Client: A tryptophan on a target helix, one of several aromatic residues lining this site, lies against the start of my minibinder. The target is a conserved protein from Actinomycetes, possibly just one domain of it.

Target sequence: MQLPQWLARFNRYVTNPIQRLWAGWLPAFAILEHVGRRSGKPYRTPLNVFSADVDGRAGVAILLTYGPNRDWLKNITAAGGGRMRRYGKTFGVANPRRLTKAEAAPYVSSRWRPVFARLPFDEAVLLTKAD

Starting binder: SAREPFQQAVLATIEFSRELAKESREKGERISKEFVRGLVPFIDIVLVNFALQMSSEDFDELVEIRRRVIEGDPSVLDRLGDLLRRIYDKILKN

Consultant: That tryptophan is the target's W25. Every structure here, and every gain, loss or lack of effect, is a computational estimate rather than a measurement. Changes are always to the binder, and each variant is compared with the reference, the best design so far.

Client: What does L52M/F59V do?

Consultant: Predicted binding is much weaker, so the starting design remains the reference. On binder helix 2, M52 gives up target W112 for P114 and R118. On helix 3, the smaller V59 reaches target P120 instead of R118 and L119. Either change could be responsible.

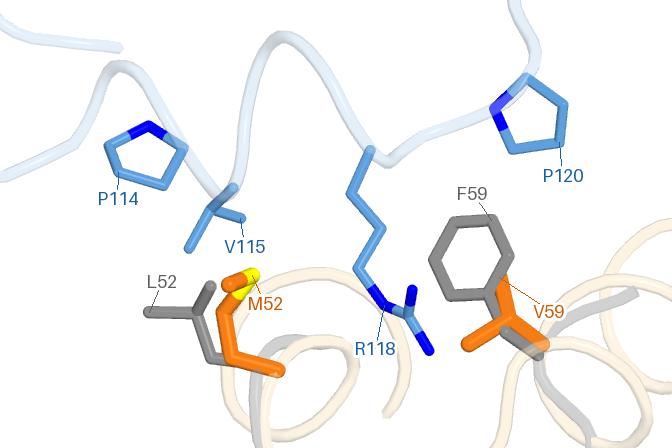
L52M/F59V near target P114, V115, R118 and P120, with old side chains gray, new ones orange and target residues blue. These views use one predicted model apiece and draw its polar contacts as dashes; some don't hold up in repeat predictions, and the text doesn't count them.

Client: And R3K/F50Y?

Consultant: It is far inferior by the score. Binder R3, on helix 1, and F50, on helix 2, both lie against target W25, with F50 also meeting L26. Neither replacement keeps a consistent contact. Tyrosine's hydroxyl may suit this greasy patch poorly, but its effect is not isolated.

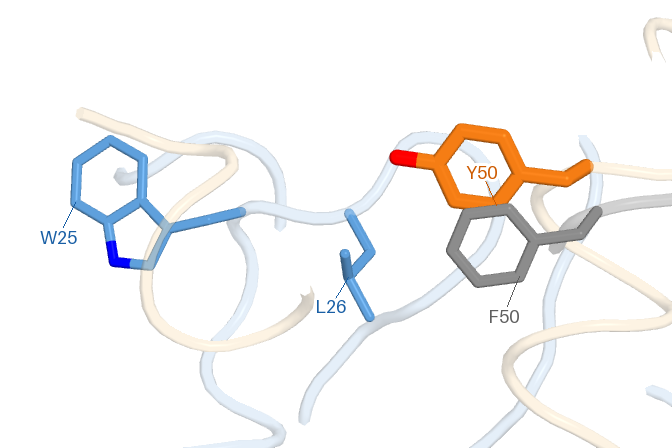
F50Y with target W25 and L26.

Client: How about F6L?

Consultant: That is predicted to be damaging. The helix 1 phenylalanine spans target W22, W25 and L26, whereas leucine keeps only L26 and the binder settles differently. A broad ring seems to suit the two tryptophans better.

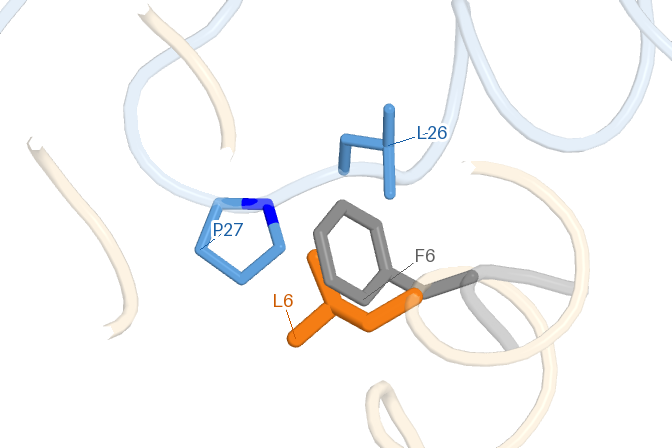
F6L with target L26 and P27, the old binder overlaid on the new pose.

Client: What happens with I45W?

Consultant: Predicted binding weakens sharply. Binder I45, on helix 2, nestles against target W22 and F29. With tryptophan there, no reliable placement emerges, possibly because the indole is too bulky.

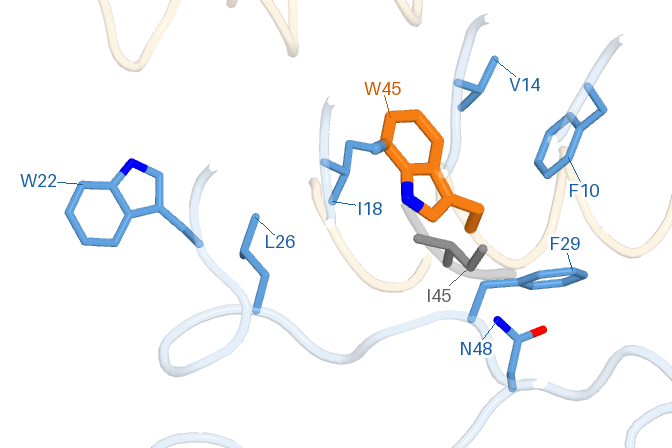
I45W among target F10, V14, I18, W22, L26, F29 and N48.

Client: Take R3I/F59I.

Consultant: By the score, it is inferior. Binder I3 loses arginine's contact with target W25, while I59 keeps R118 but trades L119 for P120. The binder repositions, and its F6 leaves target W25 and L26. The two effects cannot be separated.

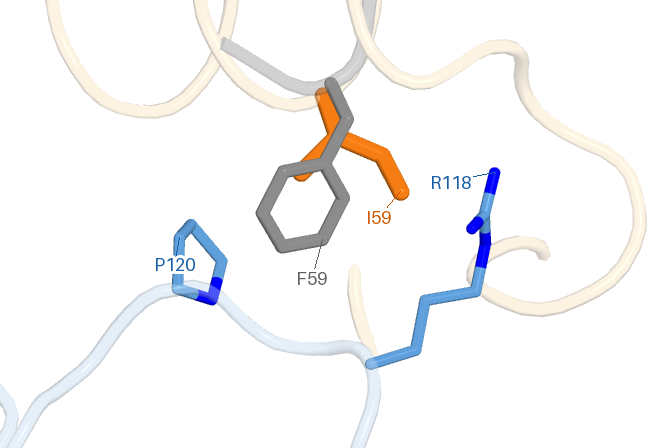
F59I with target R118 and P120, the old binder overlaid on the new pose.

Client: What about A12V/L92R?

Consultant: The pair is predicted to be severely damaging, and the binding arrangement becomes uncertain. Binder A12, on helix 1, sits against target R9 and Y13, where valine might crowd. L92, on helix 4, only grazes target W25, but making it charged could also matter.

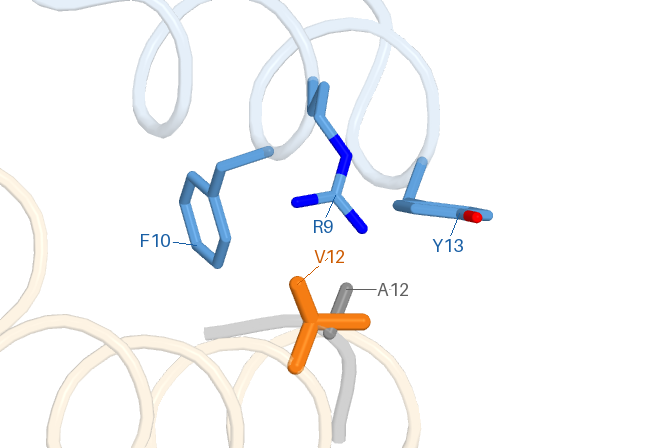
A12V beside target R9, F10 and Y13.

Client: And E15M?

Consultant: Predicted binding is far weaker, with no dependable pose. Binder E15, on helix 1, rests against target W6 and forms a salt bridge with R9. Neutral methionine cannot supply that charge pairing, a likely cause.

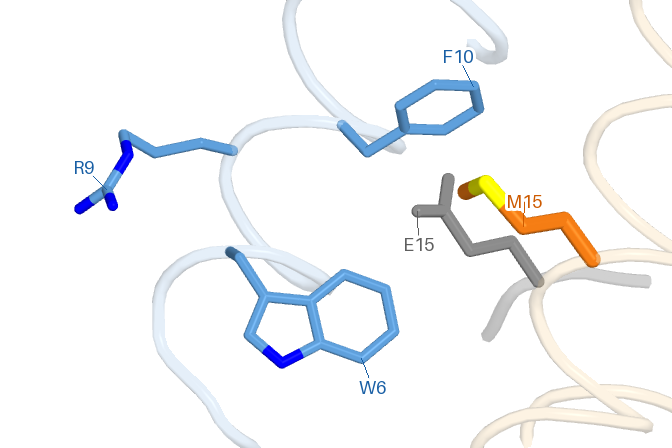
E15M with target W6, R9 and F10.

Client: How does I45M fare?

Consultant: It is inferior by the score. Methionine retains target W22 and F29 and even adds L26, so its contacts do not explain the drop. Isoleucine's compact, less flexible shape may simply fit better.

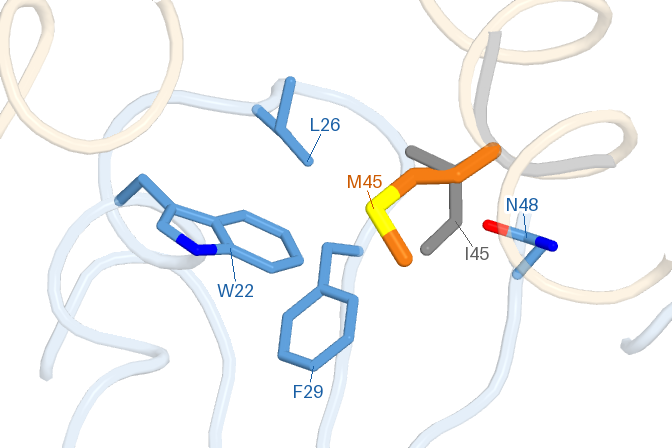
I45M near target W22, L26, F29 and N48.

Client: What comes of F6N/F16W?

Consultant: Much weaker predicted binding, and no trustworthy arrangement. Polar N6 replaces the ring covering target W22, W25 and L26. Farther along helix 1, tryptophan enlarges the ring that meets target W6, L7 and F10. Either could upset the fit.

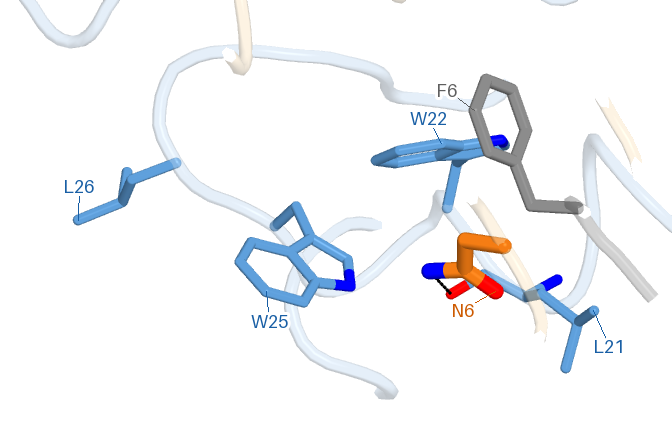
F6N beside target L21, W22, W25 and L26.

Client: And F6V?

Consultant: It is predicted to be damaging. Valine loses both target tryptophans and just brushes L26, and the binder moves. As with leucine, being hydrophobic appears insufficient without phenylalanine's reach.

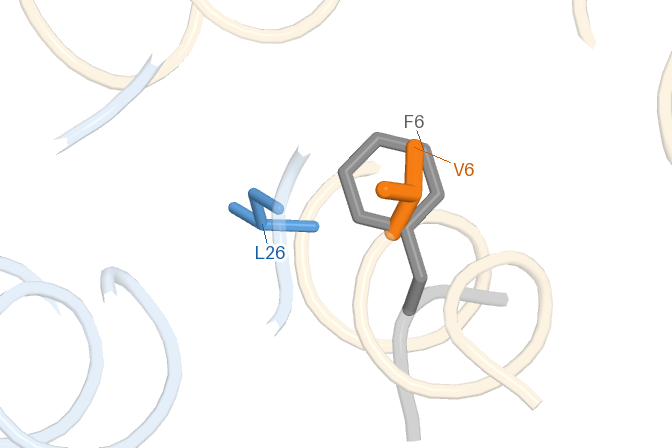
F6V with target L26, the old binder overlaid on the new pose.

Client: What does D44R/N49Y give?

Consultant: A variant far inferior by the score. On helix 2, R44 keeps target T65 and F121 and gains hydrogen bonds to N48, T65 and Y66. Y49 exchanges asparagine's hydrogen bond to the target A28 backbone for one to P27. Meanwhile, helix 1 loses contacts with target W25 and Y13, so the local gains may cost fit elsewhere.

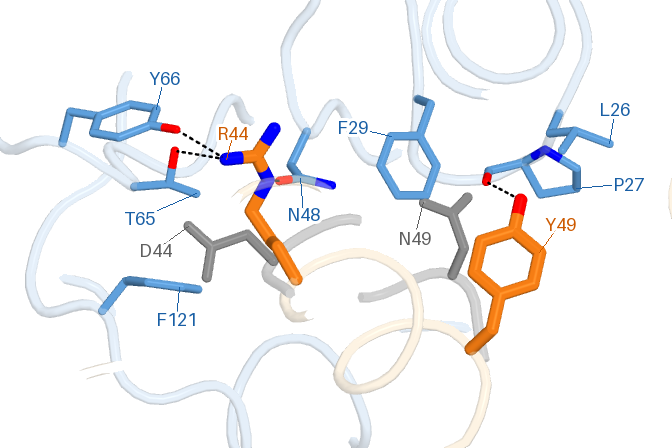
D44R/N49Y with target L26, P27, F29, N48, T65, Y66 and F121.

Client: How about F6L/A9V?

Consultant: Predicted binding is much weaker. The binder adopts another position, with L6 off the target's tryptophan patch and V9 lacking alanine's contact with target Y13. F6L alone costs less, suggesting that extra bulk at position 9 adds harm in this combination.

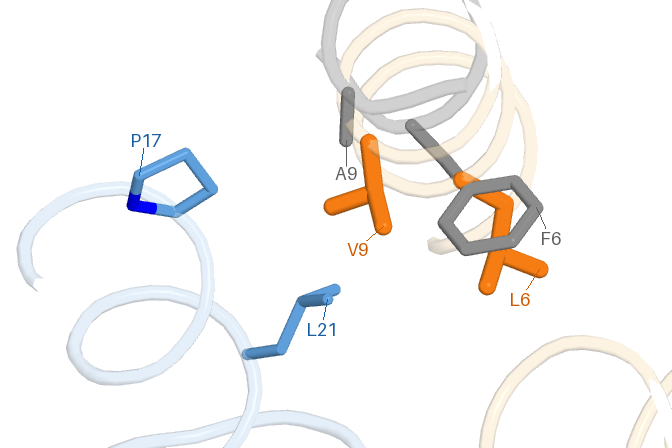
F6L/A9V with target P17 and L21, the old binder overlaid on the new pose.

Client: And D44A?

Consultant: It is predicted to be highly damaging, leaving the binder's placement unresolved. Aspartate lies against target T65 and F121. Alanine removes both reach and polarity, and either might be needed beside these loops.

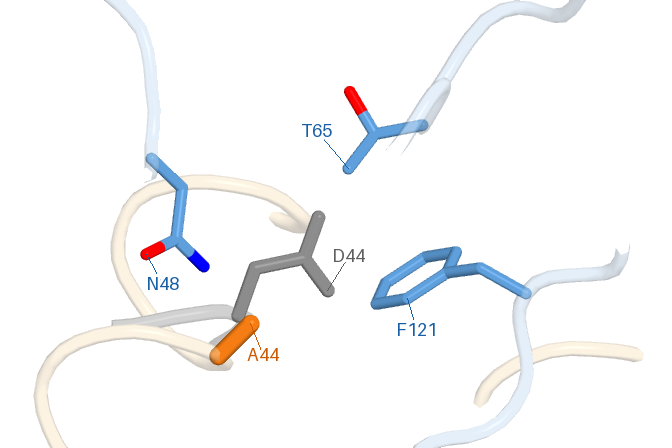
D44A near target N48, T65 and F121.

Client: What about F59W?

Consultant: By the score, it is far inferior. Tryptophan still meets target R118 and L119, but binder L47 loses target P120 and binder V48 loses target L63. The larger ring may disturb the neighboring helix's fit.

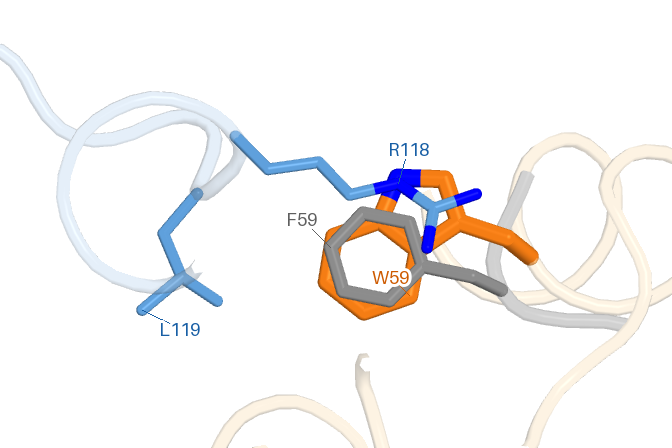
F59W with target R118 and L119.

Client: How does E15Y do?

Consultant: Predicted binding is far weaker. Tyrosine holds neither target W6 nor R9, and the salt bridge disappears. Together with methionine, this points to a preference for negative charge here.

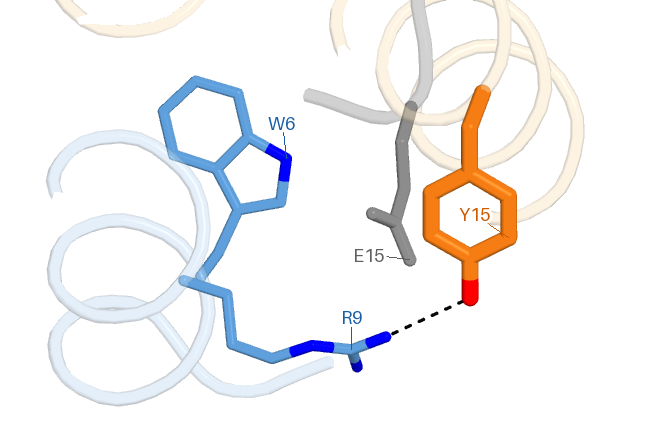
E15Y with target W6 and R9.

Client: And F42W/L47K?

Consultant: That is predicted to be severely damaging, with no credible pose. On helix 2, F42 meets target V14 and L47 meets target P120. Added bulk at one or charge at the other could spoil these nonpolar contacts. The reference is still the starting design.

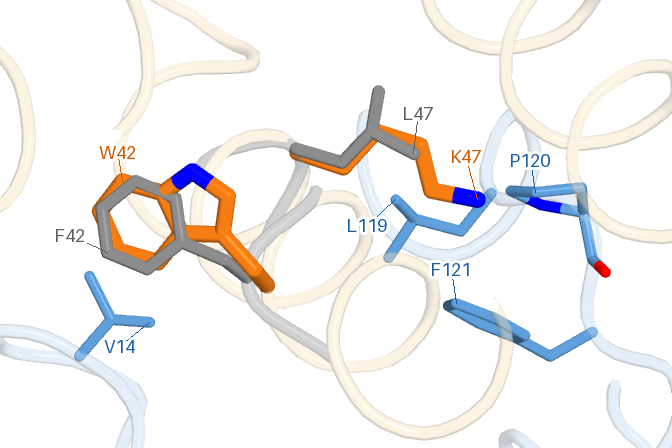
F42W/L47K overlaid on the earlier design's pose, with target V14, L119, P120 and F121.

Client: What does P5A do?

Consultant: Predicted binding is stronger, and this variant becomes the reference. Proline touches target L21, whereas alanine touches W22, and binder I70 gains target Y66. Alanine restores a backbone hydrogen-bond donor and favors helices, so it may help helix 1 sit well.

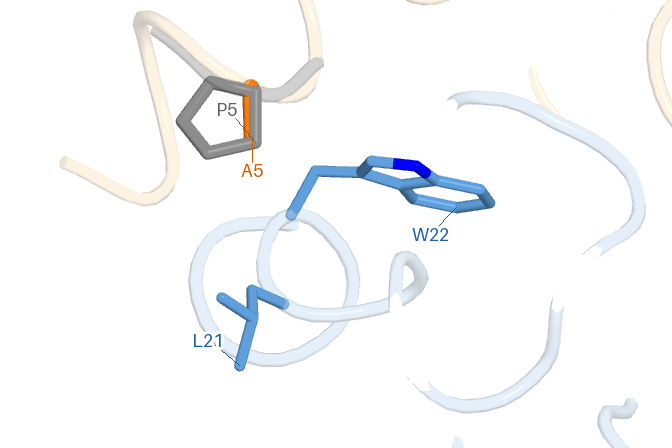
P5A beside target L21 and W22.

Client: And Q8A/R37Y on top of that?

Consultant: The pair is predicted to be advantageous and is carried forward. On helix 1, A8 keeps glutamine's contact with target Y13. On helix 2, R37 only skims target Y66, while Y37 lies against both Y66 and P68. An aromatic ring suits tyrosine and proline surfaces, though neither change is tested alone.

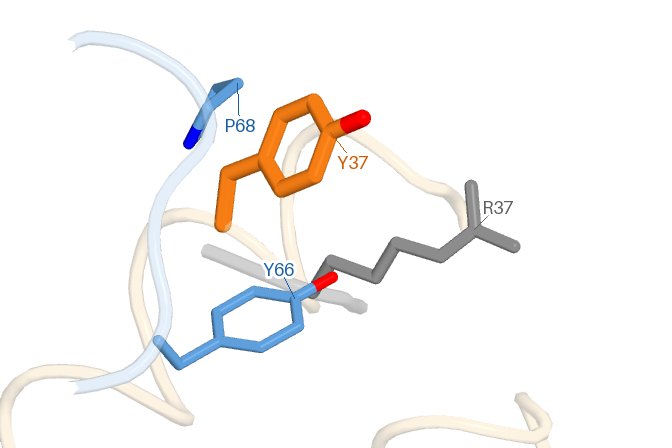
R37Y with target Y66 and P68.

Client: Which design is best overall?

Consultant: P5A/Q8A/R37Y, which is far superior to the start by the score and has a confidently modelled interface.

Final binder: SAREAFQAAVLATIEFSRELAKESREKGERISKEFVYGLVPFIDIVLVNFALQMSSEDFDELVEIRRRVIEGDPSVLDRLGDLLRRIYDKILKN

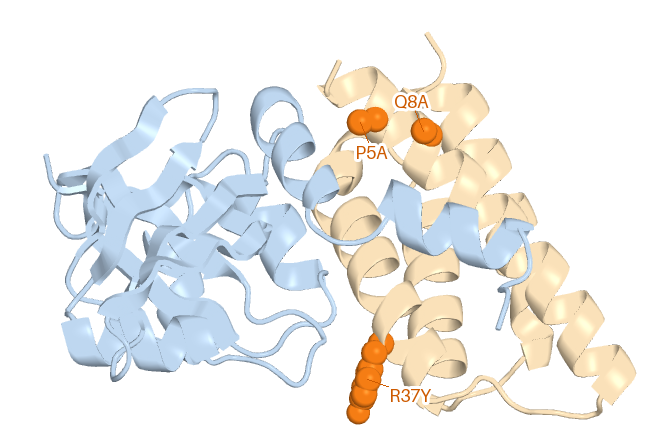
The final complex, with the target pale blue, the binder pale orange and the changed side chains as orange spheres.

Client: So what does this target want from a binder?

Consultant: The predictions favor a closely fitted hydrophobic face with a few specific polar partners. Single changes support phenylalanine at binder 6 for target W22, W25 and L26, isoleucine at 45 for target W22 and F29, and phenylalanine at 59 for target R118 and L119. They also favor glutamate at 15 opposite target R9, aspartate at 44 beside target T65, and alanine over proline at 5.

Binder F16, V48, N49, F50 and L52 carry further modelled contacts, as does D60 through a salt bridge with target R118, though their individual worth is not established. Paired changes suggest keeping positions 8, 9 and 12 small against target Y13, and offering an aromatic ring at 37 to target Y66 and P68.

The predictions weigh against shrinking binder F6, putting tryptophan at 45 or 59, removing the acids at 15 or 44, and assuming that extra contacts mean a better fit.